User: The target is a helix-turn-helix DNA binding domain protein from unclassified Bclasvirinae.

Target sequence: MTIHTNDPAEAVRAHRLFIGLGQREMARRLHMDRRTLQRIEAGTDPCPPGVLDDARDLSDDFGRQVDAVLDEAERRDPADGPLPLSVVTNGNDADEWLRLVAGRAMVETPDTHPIVLVVETAHQNTA

Starting minibinder: MSREERREALIEIIEEMLEALREAIESGSASKDAIYRYMYNLLIAIDMLRELEDDNGGDRRRFFARLRELRKALRRRRA

Modelled complex:
């Protein structure tokens, strides 16, 4: 069994998929246009310096935040019911990130420490 | 193959993937990029058990727990 990737384009794509971001969302976090990321991942444009480091940091931050949520769920007294997490749809970039974190934690948490998502829709014209 | 046979085969594959991942993290033999790609494939494999499991989701639960510990170990690595 082999675990290899030396291609920066495949590496950036791997980090995006691990987090669960779409190309538009990932491009915003990498401070580039979606089409630019699209070409980088397709291998038709070179991966700029620093982009892969930023993608690595995003994966590390994502995993850390998921683990923090799972730790909170484990500390919750089961008699209090599931850990409720508010997630915002149609929100800004921070809302979308937290939605991904909460969703991953809900899937991973054991049945003995359940998580439920409380879905909210973003207010229009939120700054 | 029967549903139960497919489930058992998938469990064996996931066990092998988790052990390979543990070895790669501990030995330093693979980059973080490769390991995160492998973790994505592992998440897909674990999710496939959902359709094959009975009401007891215990295998998925223990696999996610192991993956979580490996994710923590990976972050402690510098590279």
């Amino acid at each position: 069994m082999t675990i290899h990737t030396n291609d920066p384009a495949e590496a950036v794509r791997a980090h995006r998929l691990f987090i669960g971001l779409g190309q538009r969302e990932m491009a915003r976090r990498l401070h580039m246009d979606r089409r630019t990321l699209q070409r980088i991942e397709a291998g038709t444009d070179p991966c700029p310096p620093g982009v892969l480091d930023d993608a690595r940091d995003l994966s590390d931050d994502f995993g850390r935040q998921v683990d923090a949520v799972l730790d909170e769920a484990e500390r919750r007294d089961p008699a209090d019911g599931p850990l409720p997490l508010s997630v915002v749809t149609n929100g800004n970039d921070a809302d979308e990130w937290l939605r991904l974190v909460a969703g991953r934690a809900m899937v991973e948490t054991p049945d003995t420490h359940p998580i439920v998502l409380v879905v909210e829709t973003a207010h229009q014209n939120t700054a | 193959m029967s549903r139960e046979e497919r489930r058992e085969a998938l469990i064996e594959i996931i066990e092998e993937m988790l052990e390979a991942l543990r070895e790669a993290i501990e030995s330093g033999s693979a980059s973080k990029d490769a390991i995160y790609r492998y973790m994505y494939n592992l998440l897909i494999a674990i999710d496939m058990l959902r359709e094959l499991e009975d009401d007891n989701g215990g295998d998925r639960r223990r696999f996610f727990a192991r993956l979580r510990e490996l994710r923590k170990a990976l972050r402690r690595r510098r590279a």

All structures and binding effects here are computed predictions, not measurements.

I need a binder at least as good as the reference, meaning the best design so far. Does A34L/R68E clear that bar?

Expert: No, it is predicted to fall far short, with no reliable bound pose. In the reference, binder Ala34 rests against target Ile3, while binder Arg68 forms salt bridges with target Asp67, Asp71 and Glu74. Glutamate may be repelled there, and leucine may be too bulky, but the effects cannot be separated.

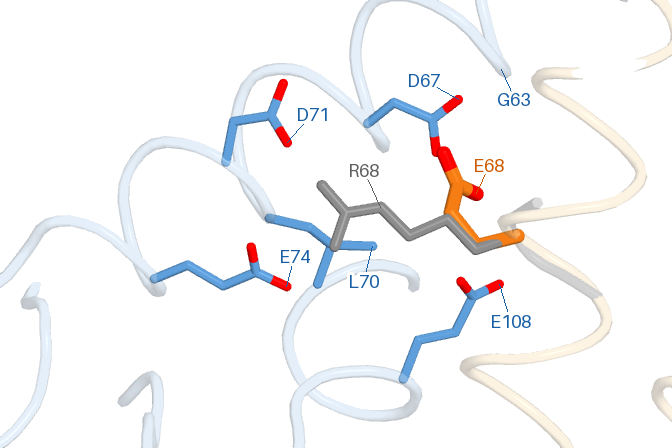
R68E overlaid on the reference pose near target Asp67, Asp71 and Glu74, with the old side chain gray, the new orange and target residues blue. Each close-up shows one of several predicted models, with close polar atoms joined by dashes; the description keeps to bonds found in a majority of the models.

User: What would you expect from K32R/R50I?

Expert: Expect weaker binding. Binder Arg32 keeps the lysine's salt bridge to target Asp60 but approaches target Arg56, which may repel it. Binder Arg68 also loses its bridge to target Asp67. Binder position 50 makes no lasting contact either way, though it could matter indirectly.

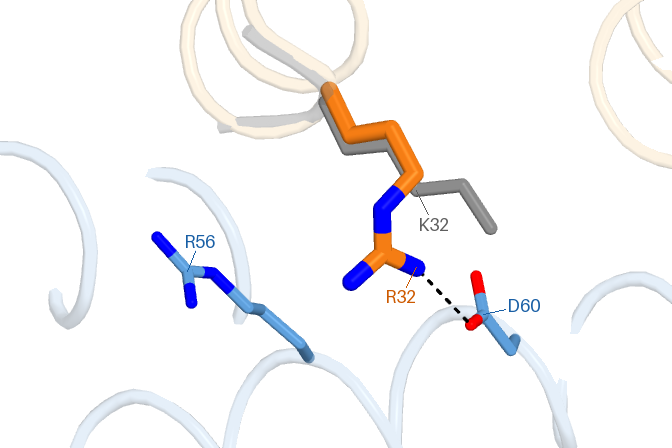
K32R beside target Arg56 and Asp60.

User: Does E16P damage the interface?

Expert: No, predicted binding holds, and the reference stays. Glu16, in the binder's first helix, has no stable partner on the target, and proline only grazes target Met1.

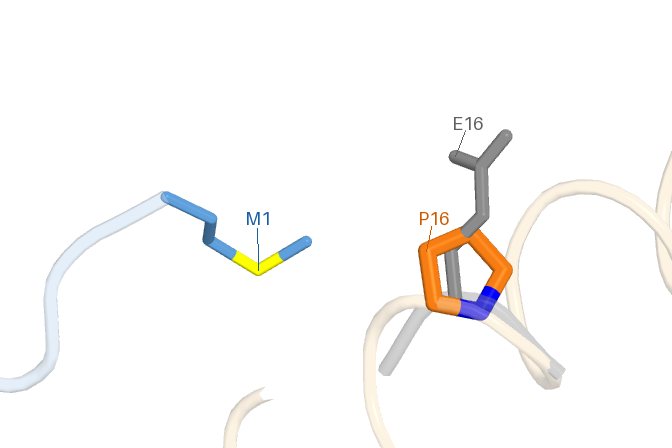
E16P beside target Met1.

User: Would you expect R37L/F64I to help the binder engage?

Expert: No, it is expected to hinder engagement severely, leaving no dependable pose. In the reference, binder Arg37 pairs with target Glu10 and touches target Ala14, while binder Phe64 lies against target Val107 and Glu108. Losing the charge, the aromatic ring or both could be responsible.

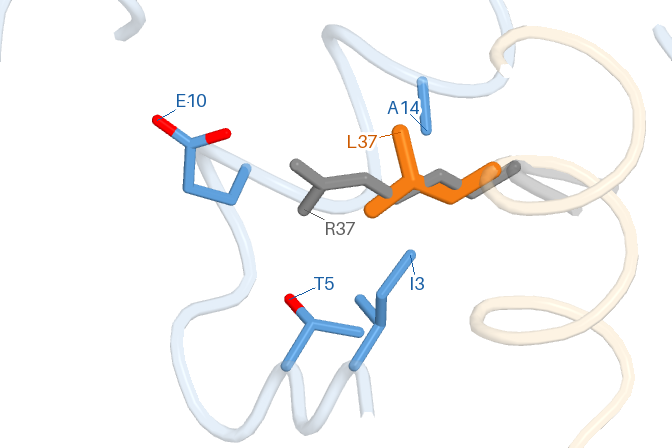
R37L near target Glu10 and Ala14.

User: Would a Y40M/L43E variant lose its grip?

Expert: Yes, its predicted grip loosens greatly, and no convincing complex forms. Tyr40, in the binder's second helix, originally covers target Leu17 and Phe18, while binder Leu43 skims target Phe18, Arg104 and Glu108. A charge may suit this partly nonpolar patch poorly, though this trial isolates neither substitution.

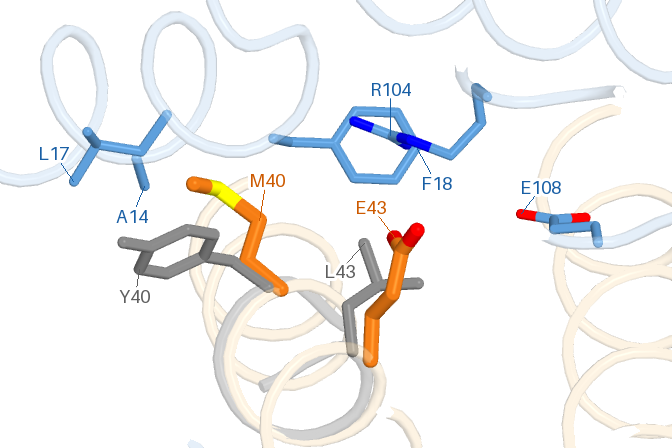
Y40M/L43E overlaid on the reference pose near target Leu17, Phe18, Arg104 and Glu108.

User: Is L43F predicted to strengthen or weaken binding?

Expert: It is predicted to strengthen it greatly, and this variant becomes the reference. Where leucine hardly reaches the target, binder Phe43 presses against target Arg104, Val107 and Glu108. The larger ring probably fills space beside the valine and the carbon stems of the charged side chains, outweighing a lost salt bridge between binder Lys72 and target Asp71.

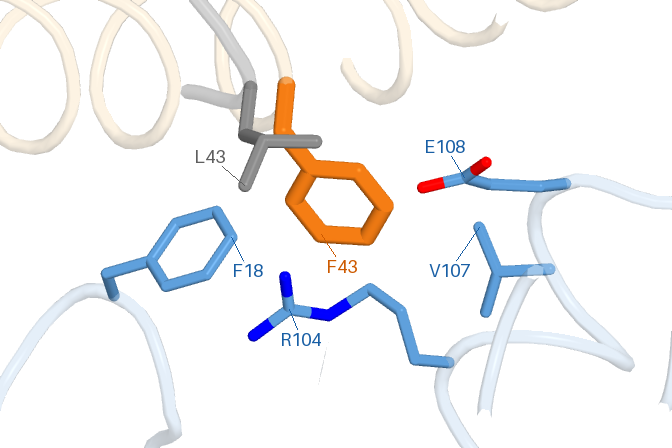
L43F among target Phe18, Arg104, Val107 and Glu108.

User: Is R75E at least as good as this new reference?

Expert: No, its computed binding falls far short. Arg75, in the binder's third helix, lies against target Asp60 and Arg64 and bridges to target Asp67. Glutamate pairs with target Arg64 instead, but placing a negative charge near two aspartates probably costs more than that pairing returns.

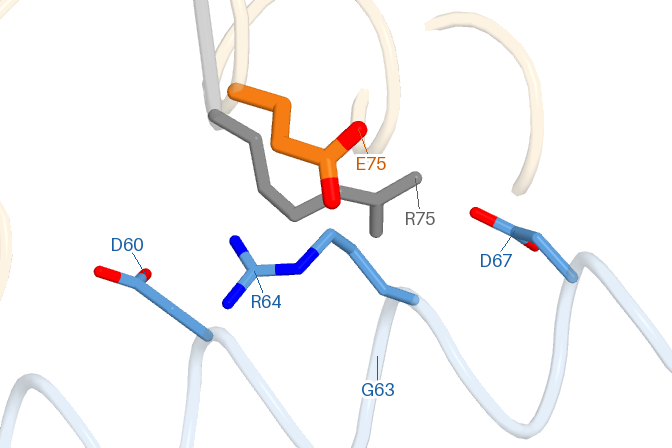
R75E near target Asp60, Arg64 and Asp67.

User: What should I expect from Y40V/R61D?

Expert: Expect stronger binding, so both substitutions join Phe43 in the reference. Binder Val40 retains the tyrosine's contacts with target Leu17 and Phe18. Binder Asp61 touches target Pro110, as arginine does, and adds a hydrogen bond to the backbone of target Asp111 despite their like charges. Binder Arg60 gains a salt bridge to that aspartate, and binder Arg71 reaches target Phe18. These additions may explain the gain, but neither substitution can be credited alone.

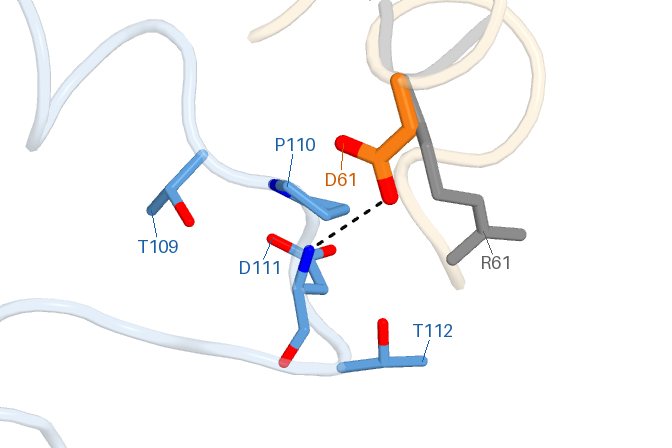
R61D beside target Pro110 and Asp111.

User: Can you tell me whether F43E harms the interface?

Expert: Yes, modelled binding suffers. Binder Glu43 forms a salt bridge with target Arg104, but sits near the like charge of target Glu108 and gives up the ring's packing. This site appears to value nonpolar bulk over an ion pair.

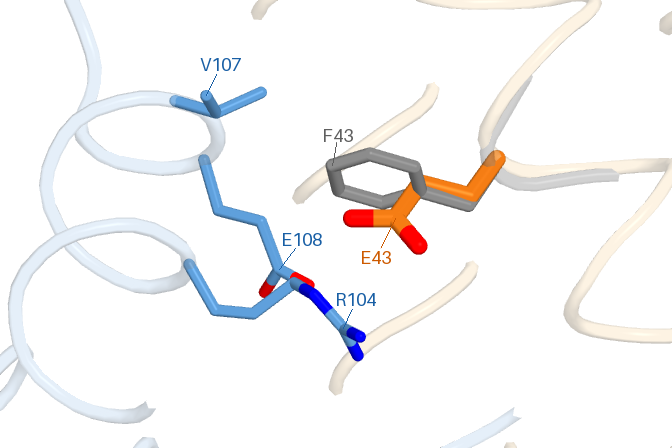
F43E near target Arg104, Val107 and Glu108.

User: Should Y36W help engagement?

Expert: No, it is predicted to hinder it badly, with no trustworthy pose. Binder Tyr36 nestles against target His15, Phe18 and Ser59 and hydrogen bonds to target Asp60. Tryptophan lacks the hydroxyl and may be too large for the site.

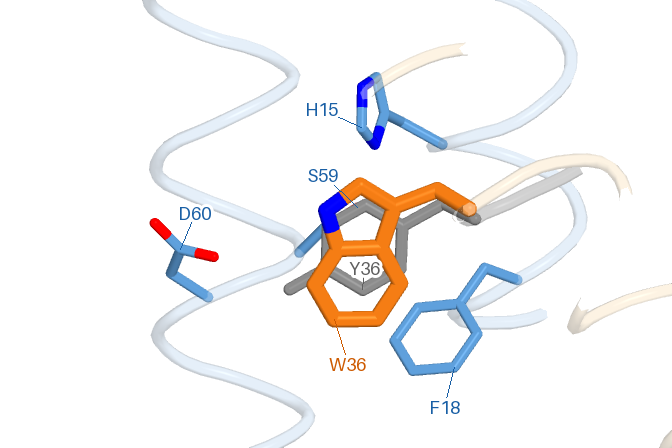
Y36W among target His15, Phe18, Ser59 and Asp60.

User: Would N56P/R75I loosen the binder's grip?

Expert: No, its predicted grip is about the same, and neither substitution is kept. Binder loop position 56 brushes target Asp111 either way. Binder Ile75 lacks the bridge to target Asp67 but lies against target Asp60, Gly63 and Arg64, suggesting that positive charge is optional here. Binder Arg60 trades its bridge to target Asp111 for a hydrogen bond to the backbone of target Val107, and binder Arg71 leaves target Phe18.

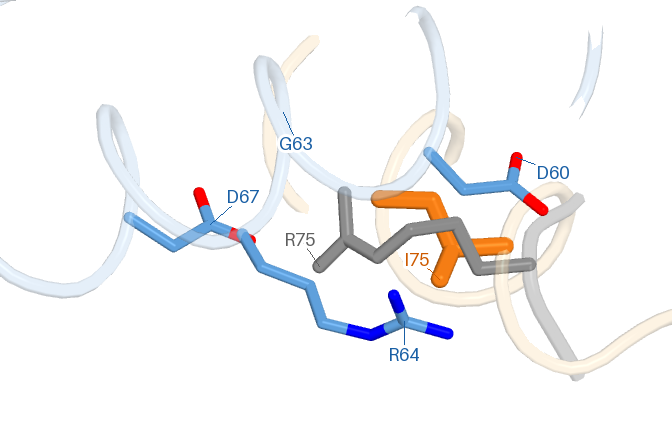
R75I near target Asp60, Gly63, Arg64 and Asp67.

User: Does N56P alone strengthen or weaken binding?

Expert: Neither; predicted binding stays about level, so the reference stands. Proline sits more closely against target Asp111, and binder Arg60 makes the same trade as before, apparently an even one. This suggests that R75I is also roughly neutral.

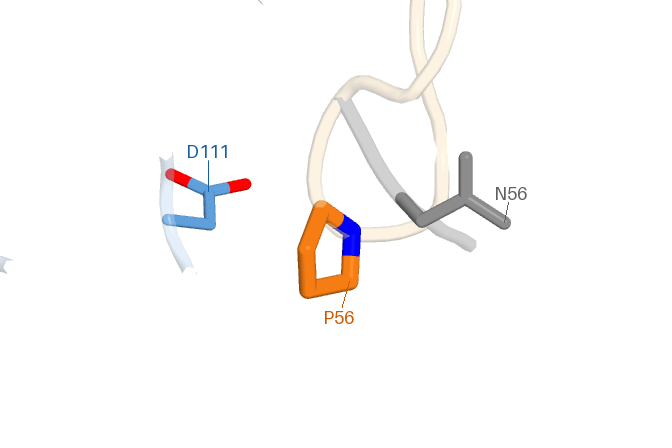
N56P beside target Asp111.

User: Does Y38F/R76K measure up to the reference?

Expert: Yes, it is predicted to match it, without replacing it. Either ring at binder position 38 contacts target Met1 and Ile3, so the hydroxyl seems dispensable. Binder position 76 has no persistent contact with either side chain. Binder Asp33 loses touch with target Leu52 at little apparent cost.

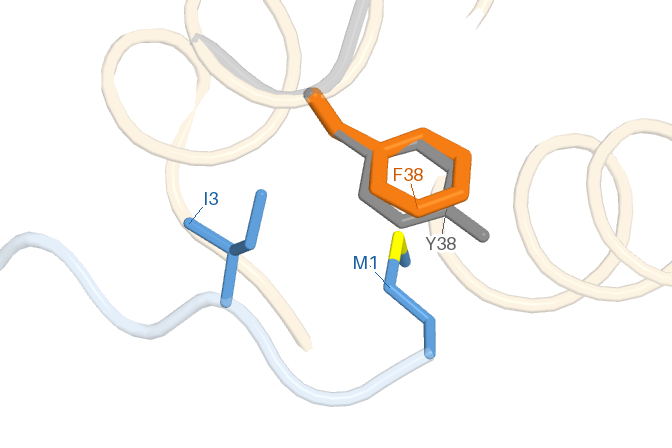
Y38F beside target Met1 and Ile3.

User: What would you expect if A79S were applied?

Expert: Expect roughly unchanged binding and the same reference. The binder's last residue makes no sustained target contact as either alanine or serine.

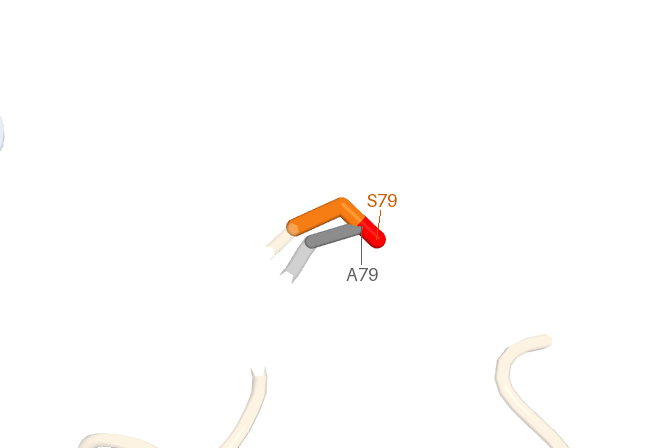
A79S, with no target residue close enough to draw.

User: Does M39S/N56P damage the interface?

Expert: No, computed binding holds, though the pair is not carried forward. Binder Met39 leans on target Phe18, which the shorter serine scarcely reaches. Binder Pro56 grazes target Asp111, and binder Arg60 gains the hydrogen bond to target Val107. That may offset losses elsewhere, including the bridge between binder Arg71 and target Asp67.

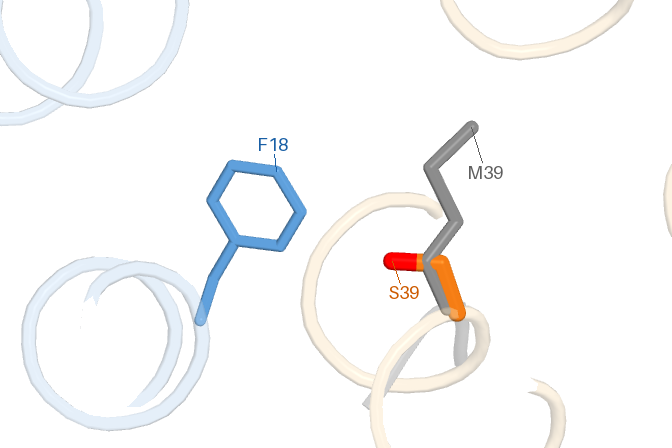
M39S beside target Phe18.

User: Would D61E help the binder engage?

Expert: No, predicted engagement seems unaffected, so binder Asp61 stays. Glutamate preserves the contact with target Pro110 and the hydrogen bond to the backbone of target Asp111. Its longer chain adds packing against that aspartate, but the like charges remain close.

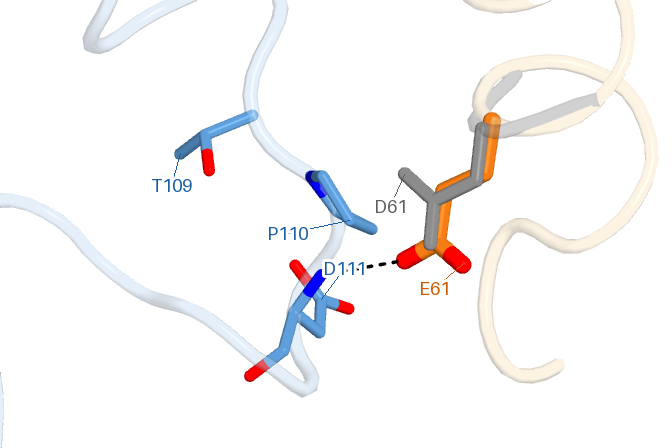
D61E near target Thr109, Pro110 and Asp111.

User: If L21Y/Y36F were made, would it lose grip?

Expert: Yes, its modelled grip loosens sharply. Binder Phe36 contacts target Ala14, His15 and Phe18 but cannot hydrogen bond to target Asp60, which also loses its bridge to binder Lys32. Binder Tyr21 drops the leucine's light touch on target Ile3, and binder Ala20 and Ala30 part from target Met1 and Ile3. The missing hydroxyl may matter, but the bulkier Tyr21 could also shift the binder.

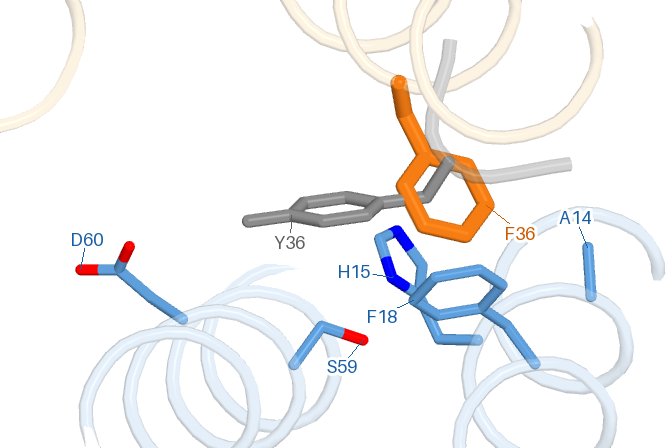
Y36F among target Ala14, His15, Phe18, Ser59 and Asp60.

User: Which design is best overall?

Expert: The Y40V/L43F/R61D variant, which has a confidently modelled interface and is predicted to bind far better than the start.

Its sequence: MSREERREALIEIIEEMLEALREAIESGSASKDAIYRYMVNLFIAIDMLRELEDDNGGDRDRFFARLRELRKALRRRRA

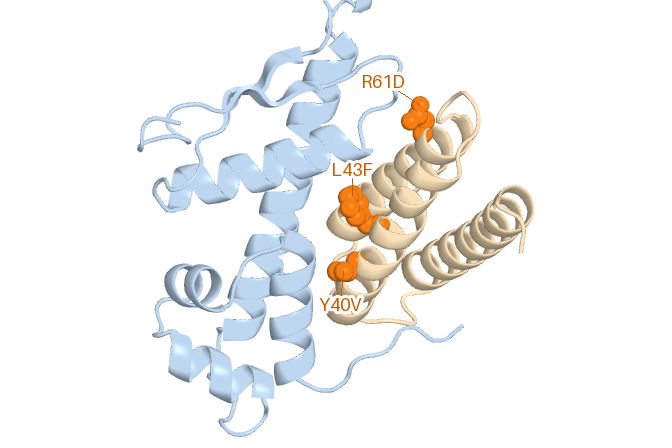
The final complex, with the target pale blue, the binder pale orange and the Y40V/L43F/R61D side chains as orange spheres.

User: What does this target want from a binder?

Expert: Most clearly, the predictions favor phenylalanine at binder position 43, against target Arg104, Val107 and Glu108. They also favor tyrosine at binder position 36, with its ring on target His15 and Phe18 and its hydroxyl reaching target Asp60. Binder Val40, on target Leu17 and Phe18, is favored together with an acidic residue at binder position 61 that bonds to the backbone of target Asp111.

Binder Lys32 and Arg68 supply positive charge to acidic target patches, while binder Ala34, Arg37 and Phe64 supply packing. All seem worth keeping, although the evidence comes from paired substitutions. Binder positions 16, 38, 39, 56, 76 and 79 tolerate the changes tried, and position 75 accepts arginine or isoleucine. The predictions argue against glutamate at binder positions 43 and 75, and against tryptophan at 36.